# Reshaping a helical minibinder against indole-3-glycerol phosphate synthase

The starting design was a 65-residue minibinder with three helices, set against a bacterial indole-3-glycerol phosphate synthase.

Target: MILPQILEAKAREVAEACAPRASLEEALRKPGLGVIGEIKRASPSRGAFAPHADPAAQLHLYEEGGAAAVSVVTDRTFFHGDPETLQALRPRTSLPLLRKDFLIHPLQVYESRLLGADAVLLLACALEQRALRELLDLARSLGMEALVEVHDEEELRRVLDTSARVLGVNNRDLRDFSVDLTTTRRLVEALDRLGGKDRVLVSESGVRSPEDAEKLARWGADGILVGEALMTDPDPTELLRRLRAAGGTP

Starting binder: MTEAEAIRAWRRLRERIASRYARRVWASFGEPDVDPEEAREYMERKFDELEERYGEETLARLVED

Co-folded model of the target and the binder:
């Protein structure tokens, strides 16, 4: 048996043997604004902004703050993460774990199951329609979910033509890289027009404050994904609590 | 499809992603200032990591399917 067949067989054994996994969709459908806390220690543009952060300690701070899920960056070279961090966090939490990496190949999906991820990131901006569908369907067949990220209405239309249940709206413009939270408002309105209101929507990028969270919840986001603001705040548990509370304000 | 043909198809796929989508991928990960050449180089290194981990022949075979 060659390596791909072994990896697939092991991933399917894990999928069959495990009790029902933590669901990202279910966590985000609970009343109030769901906060996905991201564990990320570095990036190419910012260097190592949290080089000594202990992922397990950060996880516990997010749990204390009431996170709906935790996103773990697993890219080694550019973000100084690794897949083994996610694997080590699996037994320490019952929260959904989202693998934040660029997945372009089935082997990465099998690997994600074996690491203990509950969901994977898929980027509509970088995956052609057939690849997007195939990776999504594969993840689901292994008992995982996907956060399927879009930047504009064209990508939203493509994703609505898939089995995707959890949509990510990234507020960063792909042309000038500016962040505009109103992107979420516009895409929630588009989602409603296109008949996709039954999907869960997560707003990504640019969320720094309870005021931002309040706006995004009011505009219709079911959740927010927050990274650097939580990783660099001296009291991430309290910030996370405030972000959640802001989403419940009428 | 022959092994050589599958490998060429894989190389075309990685080239297409690196030339068309690299800046988008890095922007999605919060990288605001990556110019096109840097973004391409970063994506090429990502593909190099995949090939080191799994092997080009193995990656090519699965993409074909």
């Amino acid at each position: 048996m060659i390596l791909p067949q072994i990896l697939e067989a092991k991933a399917r054994e894990v999928a069959e043997a495990c009790a029902p996994r933590a669901s990202l969709e279910e966590a985000l459908r609970k009343p109030g604004l769901g906060v996905i806390g991201e564990i990320k220690r570095a990036s190419p543009s910012r260097g190592a902004f949290a080089p000594h952060a202990d992922p397990a300690a950060q996880l516990h701070l997010y749990e204390e703050g009431g996170a709906a899920a935790v996103s773990v960056v697993t890219d080694r070279t550019f973000f100084h993460g690794d897949p083994e961090t996610l694997q080590a966090l699996r037994p320490r939490t019952s929260l959904p774990l989202l693998r934040k990496d660029f997945l372009i190949h089935p082997l990465q999906v099998y690997e994600s199951r074996l690491l203990g991820a509950d969901a994977v990131l898929l980027l509509a901006c970088a995956l052609e329609q057939r690849a997007l569908r195939e990776l999504l369907d594969l993840a689901r067949s292994l008992g995982m979910e996907a956060l399927v990220e879009v930047h504009d209405e064209e990508e939203l239309r493509r994703v609505l033509d898939t089995s995707a249940r959890v949509l990510g709206v990234n507020n960063r413009d792909l042309r000038d890289f500016s962040v505009d939270l109103t992107t979420t408002r516009r895409l929630v309105e588009a989602l409603d027009r296109l008949g996709g209101k039954d999907r869960v929507l997560v707003s990504e990028s640019g969320v720094r404050s309870p005021e931002d969270a309040e706006k995004l919840a009011r505009w219709g986001a079911d959740g927010i994904l927050v990274g650097e603001a939580l990783m660099t705040d001296p009291d991430p548990t309290e910030l996370l609590r405030r972000l959640r509370a802001a989403g419940g304000t009428p | 499809m022959t092994e050589a043909e599958a490998i060429r198809a894989w190389r075309r796929l990685r080239e297409r992603i690196a030339s068309r989508y690299a800046r988008r991928v890095w922007a999605s990960f919060g990288e605001p200032d990556v110019d096109p050449e840097e973004a391409r180089e970063y994506m090429e290194r990502k593909f190099d990591e995949l090939e080191e981990r799994y092997g080009e022949e193995t990656l090519a075979r699965l993409v074909e399917d």

Every structure and outcome here came from a model's prediction, with nothing measured in a lab.

Helix 1 placed V25 and F29 against target F102 and L123, while its S28 hydrogen-bonded to target E149 and H151. Helix 2 formed salt bridges, from K46 to target D75 and D101 and from R53 to target E111. Helix 3 lay along target P4, H105 and L107. Each variant was built on the baseline, the best design up to that point.

## L62Y and D65R

Together, L62Y and D65R were predicted to strengthen binding. In helix 3, tyrosine kept leucine's contacts with target H105 and L107, exchanged P4 for P106, and added a hydrogen bond to E8. The terminal arginine only grazed target R130, so the tyrosine seemed the likelier contributor. Both replacements entered the baseline.

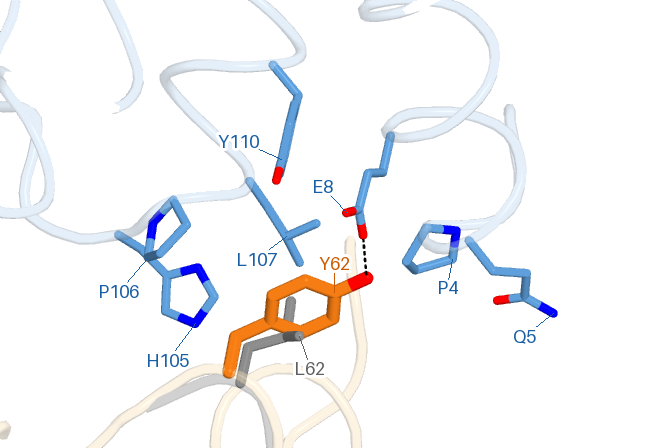
L62Y near target E8, H105, P106 and L107, with the old side chain gray, the new one orange and target residues blue. Only one of the repeated predictions is pictured each time, with dashes for its possible hydrogen bonds; the text goes by what most predictions agree on, which may be fewer bonds.

## F29I and Y54F

This variant, F29I with Y54F, came out far behind in the prediction. Binder F29 had reached target F79, D101, F102, L121 and L123, whereas isoleucine reached only F79. Position 54 kept its partners, suggesting that the β-branched isoleucine fitted poorly.

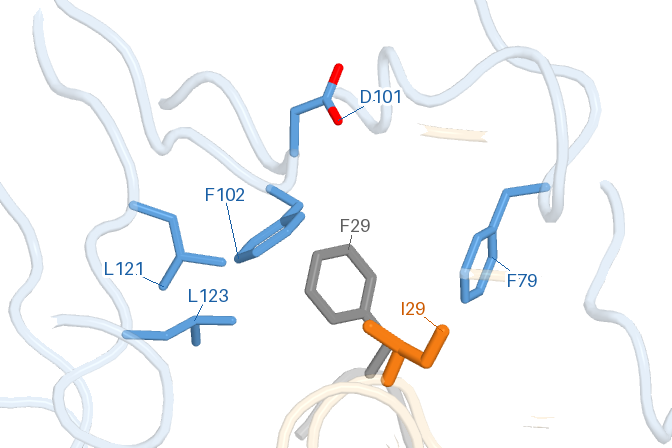
F29I among target F79, D101, F102, L121 and L123.

## R23K and A27R

Predicted binding weakened sharply with R23K and A27R in helix 1. Lysine lost arginine's contact with target F177. Binder R27 hydrogen-bonded to the target backbone at L174 and R175 but gave up alanine's contacts with R172 and F177. Uncovering F177 may have outweighed the new bonds.

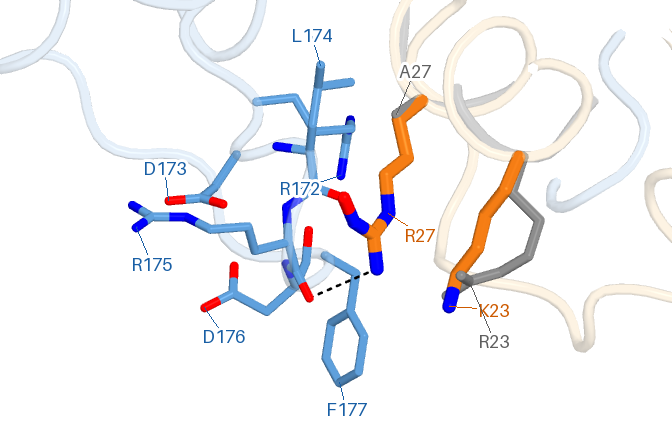
A27R and R23K beside target R172 through F177.

## R16H and E64Q

R16H and E64Q fell behind in the prediction. Each removed a salt bridge, from helix 1 to target E128 and from the binder's tail to target R130, respectively. The largely uncharged replacements hardly reached the target, and either loss could have mattered.

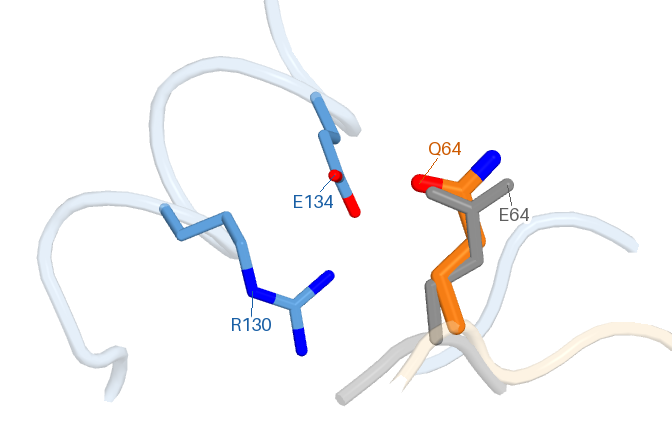
E64Q with target R130 and E134.

## M43W and Y54I

The helix 2 replacements M43W and Y54I were predicted to weaken binding greatly. Methionine had rested against target F78 and F102, and tyrosine against target P4, L7 and L107. The variant could not be placed reliably, leaving no new contacts to explain the result.

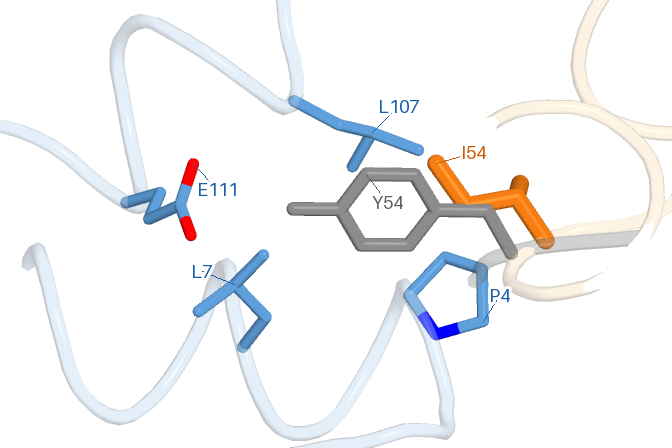
Y54I with target P4, L7, L107 and E111.

## D33N and K46R

D33N with K46R left the prediction about level, and the baseline stood. In helix 2, arginine preserved lysine's salt bridges to target D75 and D101, consistent with either positive side chain serving there. Loop residue 33 loosened its contact with target F177.

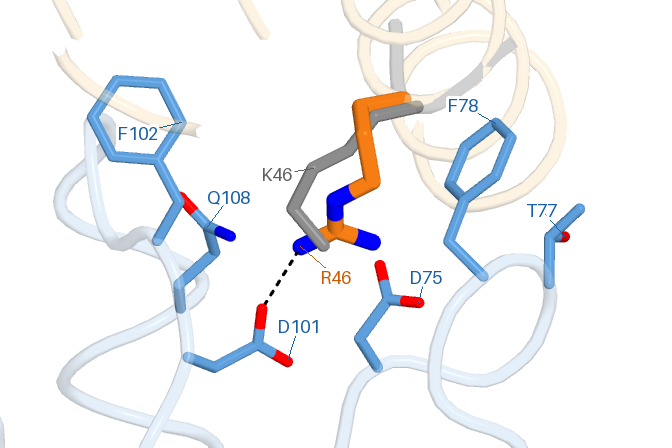
K46R near target D75 and D101.

## Y62N and R65D

A large predicted loss followed Y62N and R65D. Neither new residue held a steady contact. Since binder R65 had only brushed the target, the likelier cause was losing the tyrosine's packing along target H105, P106 and L107 and its bond to E8.

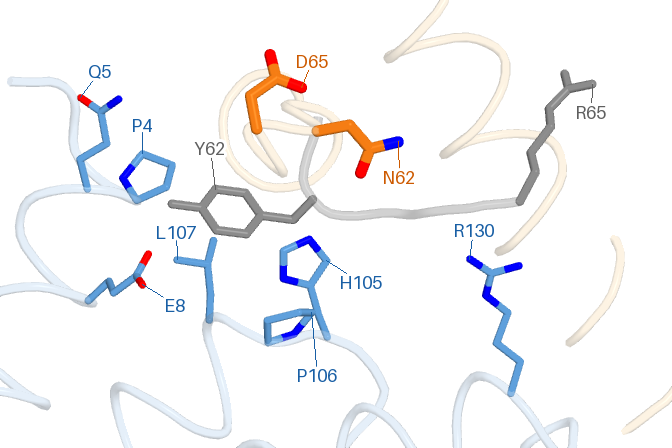
Y62N and R65D with target E8, H105, P106, L107 and R130.

## F29L and R53M

Pairing F29L with R53M put the variant far behind in the prediction. Leucine kept target F79 and D101 and gained K100, but lost F102, L121 and L123. Methionine removed a like-charge approach to target R76, but also the salt bridge to target E111. This pair alone could not show which replacement was costly.

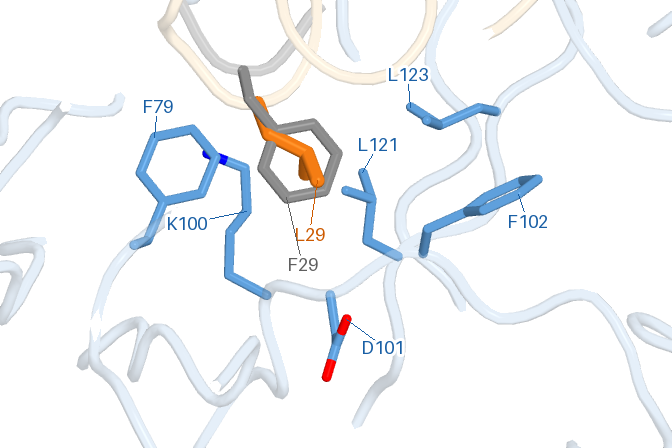
F29L with target F79, K100, D101, F102, L121 and L123.

## R24K and M43F

R24K and M43F were predicted to weaken binding. Lysine still lay against target C125 and L174 but lacked arginine's hydrogen bond to the C125 backbone. Phenylalanine kept methionine's partners, target F78 and F102. Either the missing bond or the stiffer, bulkier ring could have been responsible.

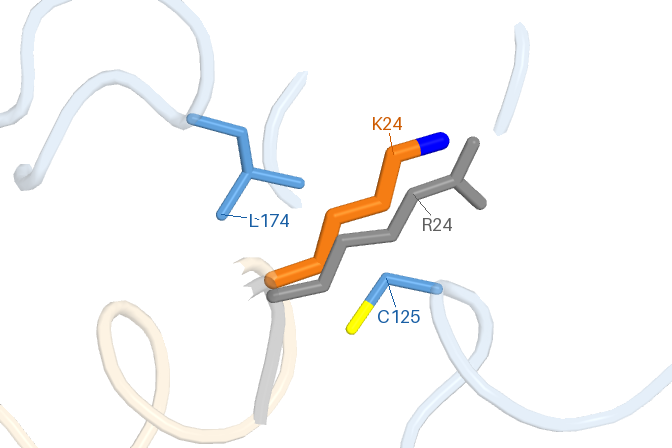
R24K beside target C125 and L174.

## Y21N and E64V

Y21N and E64V came out ahead in the prediction and joined the baseline. In helix 1, asparagine stayed against target A126 and hydrogen-bonded to the C125 backbone, while binder R24 lost that bond. In the tail, valine gave up the salt bridge to target R130 but nestled against P106, R130, A131 and E134. It also removed a negative charge beside target E134, so a small hydrophobic group plausibly suited this patch.

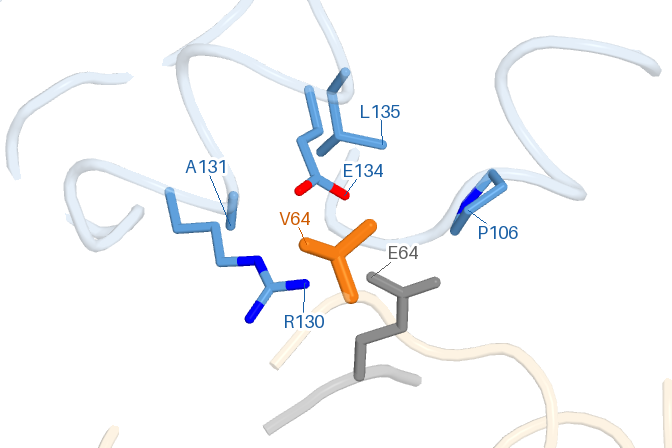
E64V among target P106, R130, A131 and E134.

## N21M and V63Y

With N21M and V63Y, predicted binding weakened. Methionine's side chain could not donate asparagine's bond to target C125. In the tail, tyrosine traded valine's contacts with target H105 for A131 and a bond to the I104 backbone. Binder S28 also lost its bonds to target H151 and N170, so the cost may have been spread across the interface.

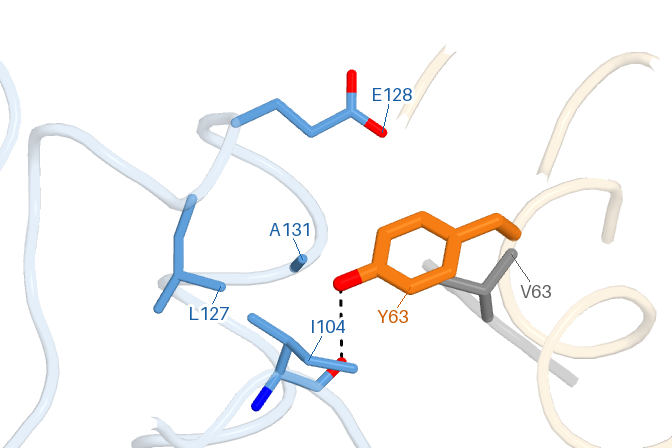
V63Y near target I104 and A131, with the old binder laid onto the new pose.

## R23K and K46V

The prediction placed R23K with K46V far behind. Position 23 kept target F177 this time, while valine touched target F78 and F102 but lost the salt bridges to D75 and D101. Leaving those acids without their partner was a plausible cause, although R23K had now appeared in two large losses.

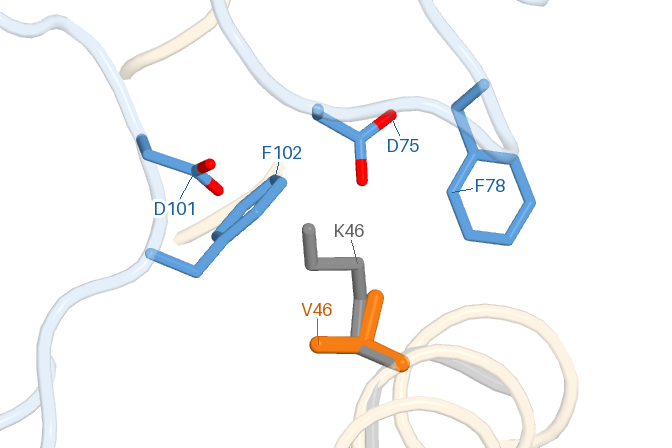
K46V with target D75, F78, D101 and F102.

## S28Q and K46R

S28Q and K46R were predicted to weaken binding substantially. Arginine again kept its salt bridges, and its earlier tolerance pointed toward position 28. Glutamine pressed against target E149 and H151 without serine's hydrogen bonds to them, suggesting it was too long for this polar site.

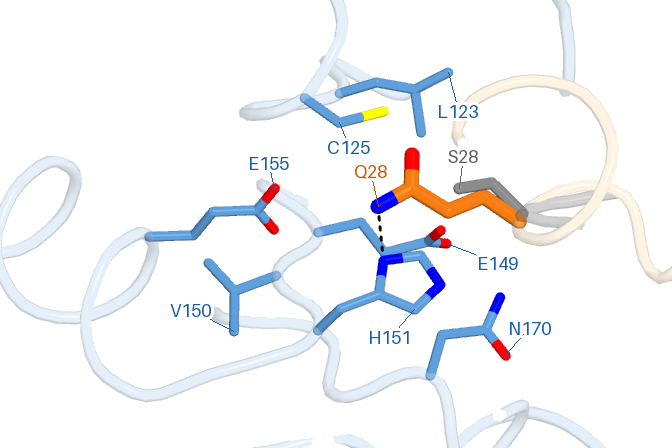
S28Q near target L123, E149, H151 and N170.

## N21I and Y42D

N21I and Y42D made little predicted difference and were not kept. Isoleucine retained target A126 without the bond to C125, hinting that this bond was dispensable. In helix 2, aspartate touched target F78 as tyrosine had.

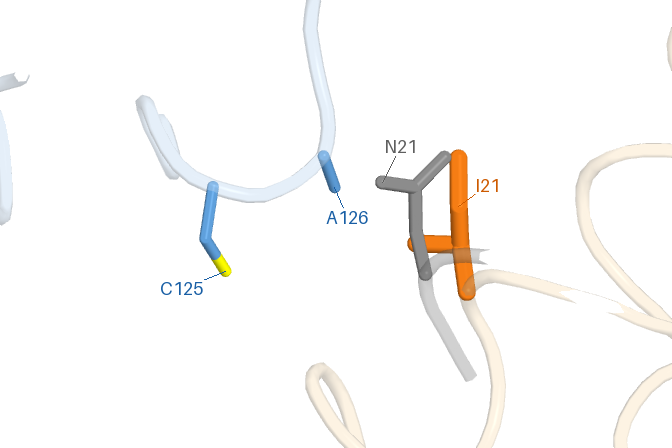
N21I beside target C125 and A126.

## F29L and Y42A

F29L with Y42A came out ahead in the prediction and became the baseline. Leucine held target F79, K100 and D101 while releasing F102 and L121. Alanine still touched target F78, which binder E31 and V34 now also reached, perhaps because removing the tyrosine ring made room. Leucine was thus tolerated here, casting suspicion on R53M in the earlier pairing, though the baseline had changed in between.

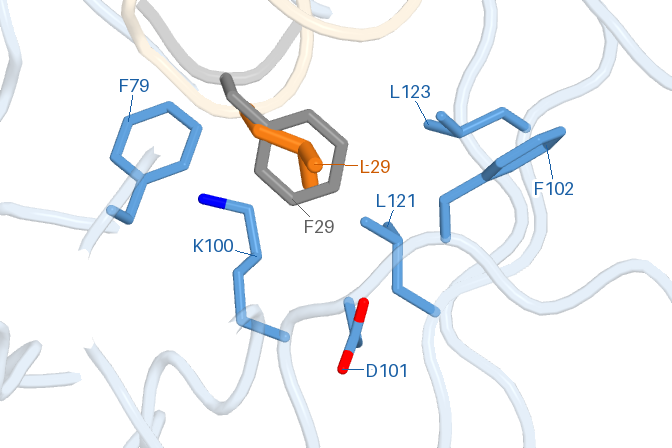
F29L among target F79, K100, D101, F102 and L121.

## F47Y and E49N

F47Y and E49N, both in helix 2, were predicted to weaken binding markedly. Tyrosine made fuller contact with target I104, and asparagine exchanged glutamate's contact with target R76 for a hydrogen bond to T77. These local changes did not explain the drop, though elsewhere binder L29 lost target K100 and D101.

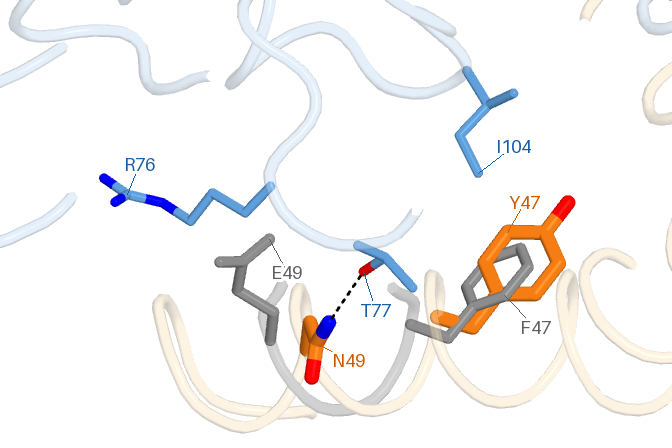
E49N and F47Y with target R76, T77 and I104.

## The final design and what this target wants

The best design carried Y21N, F29L, Y42A, L62Y, E64V and D65R. It came out far ahead of the start in the prediction, with a confidently modelled interface.

Final binder: MTEAEAIRAWRRLRERIASRNARRVWASLGEPDVDPEEAREAMERKFDELEERYGEETLARYVVR

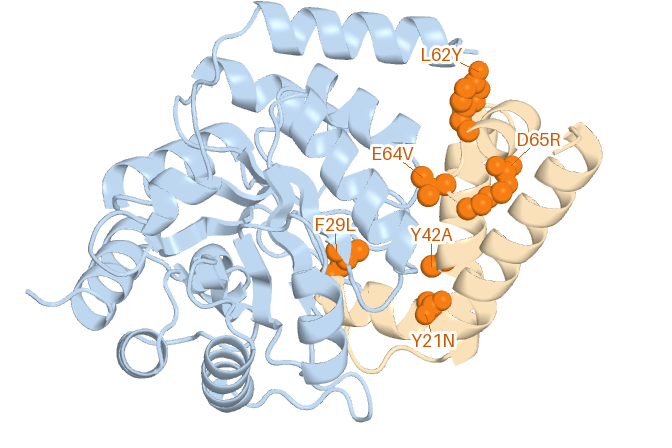
The final complex, with the target pale blue, the binder pale orange and side chains that differ from the start as orange spheres.

On helix 1, the predictions favored a small hydrogen-bonding serine at 28 for target E149 and H151, leucine or phenylalanine at 29 against target F79, and R23 with a small A27 against target F177. On helix 2, they favored positive charges at 46 for target D75 and D101 and at 53 for target E111, while alanine sufficed at 42. Near the C-terminus, they favored tyrosine at 62, which ended up against target P4, and a small hydrophobic residue at 64 beside target P106 and A131.

The predictions disfavored variants with longer side chains at 27 or 28, isoleucine at 29, aromatic rings at 43, neutral residues at 46 or 53, or asparagine at 62. Because replacements came in pairs, each single-position preference remained an inference.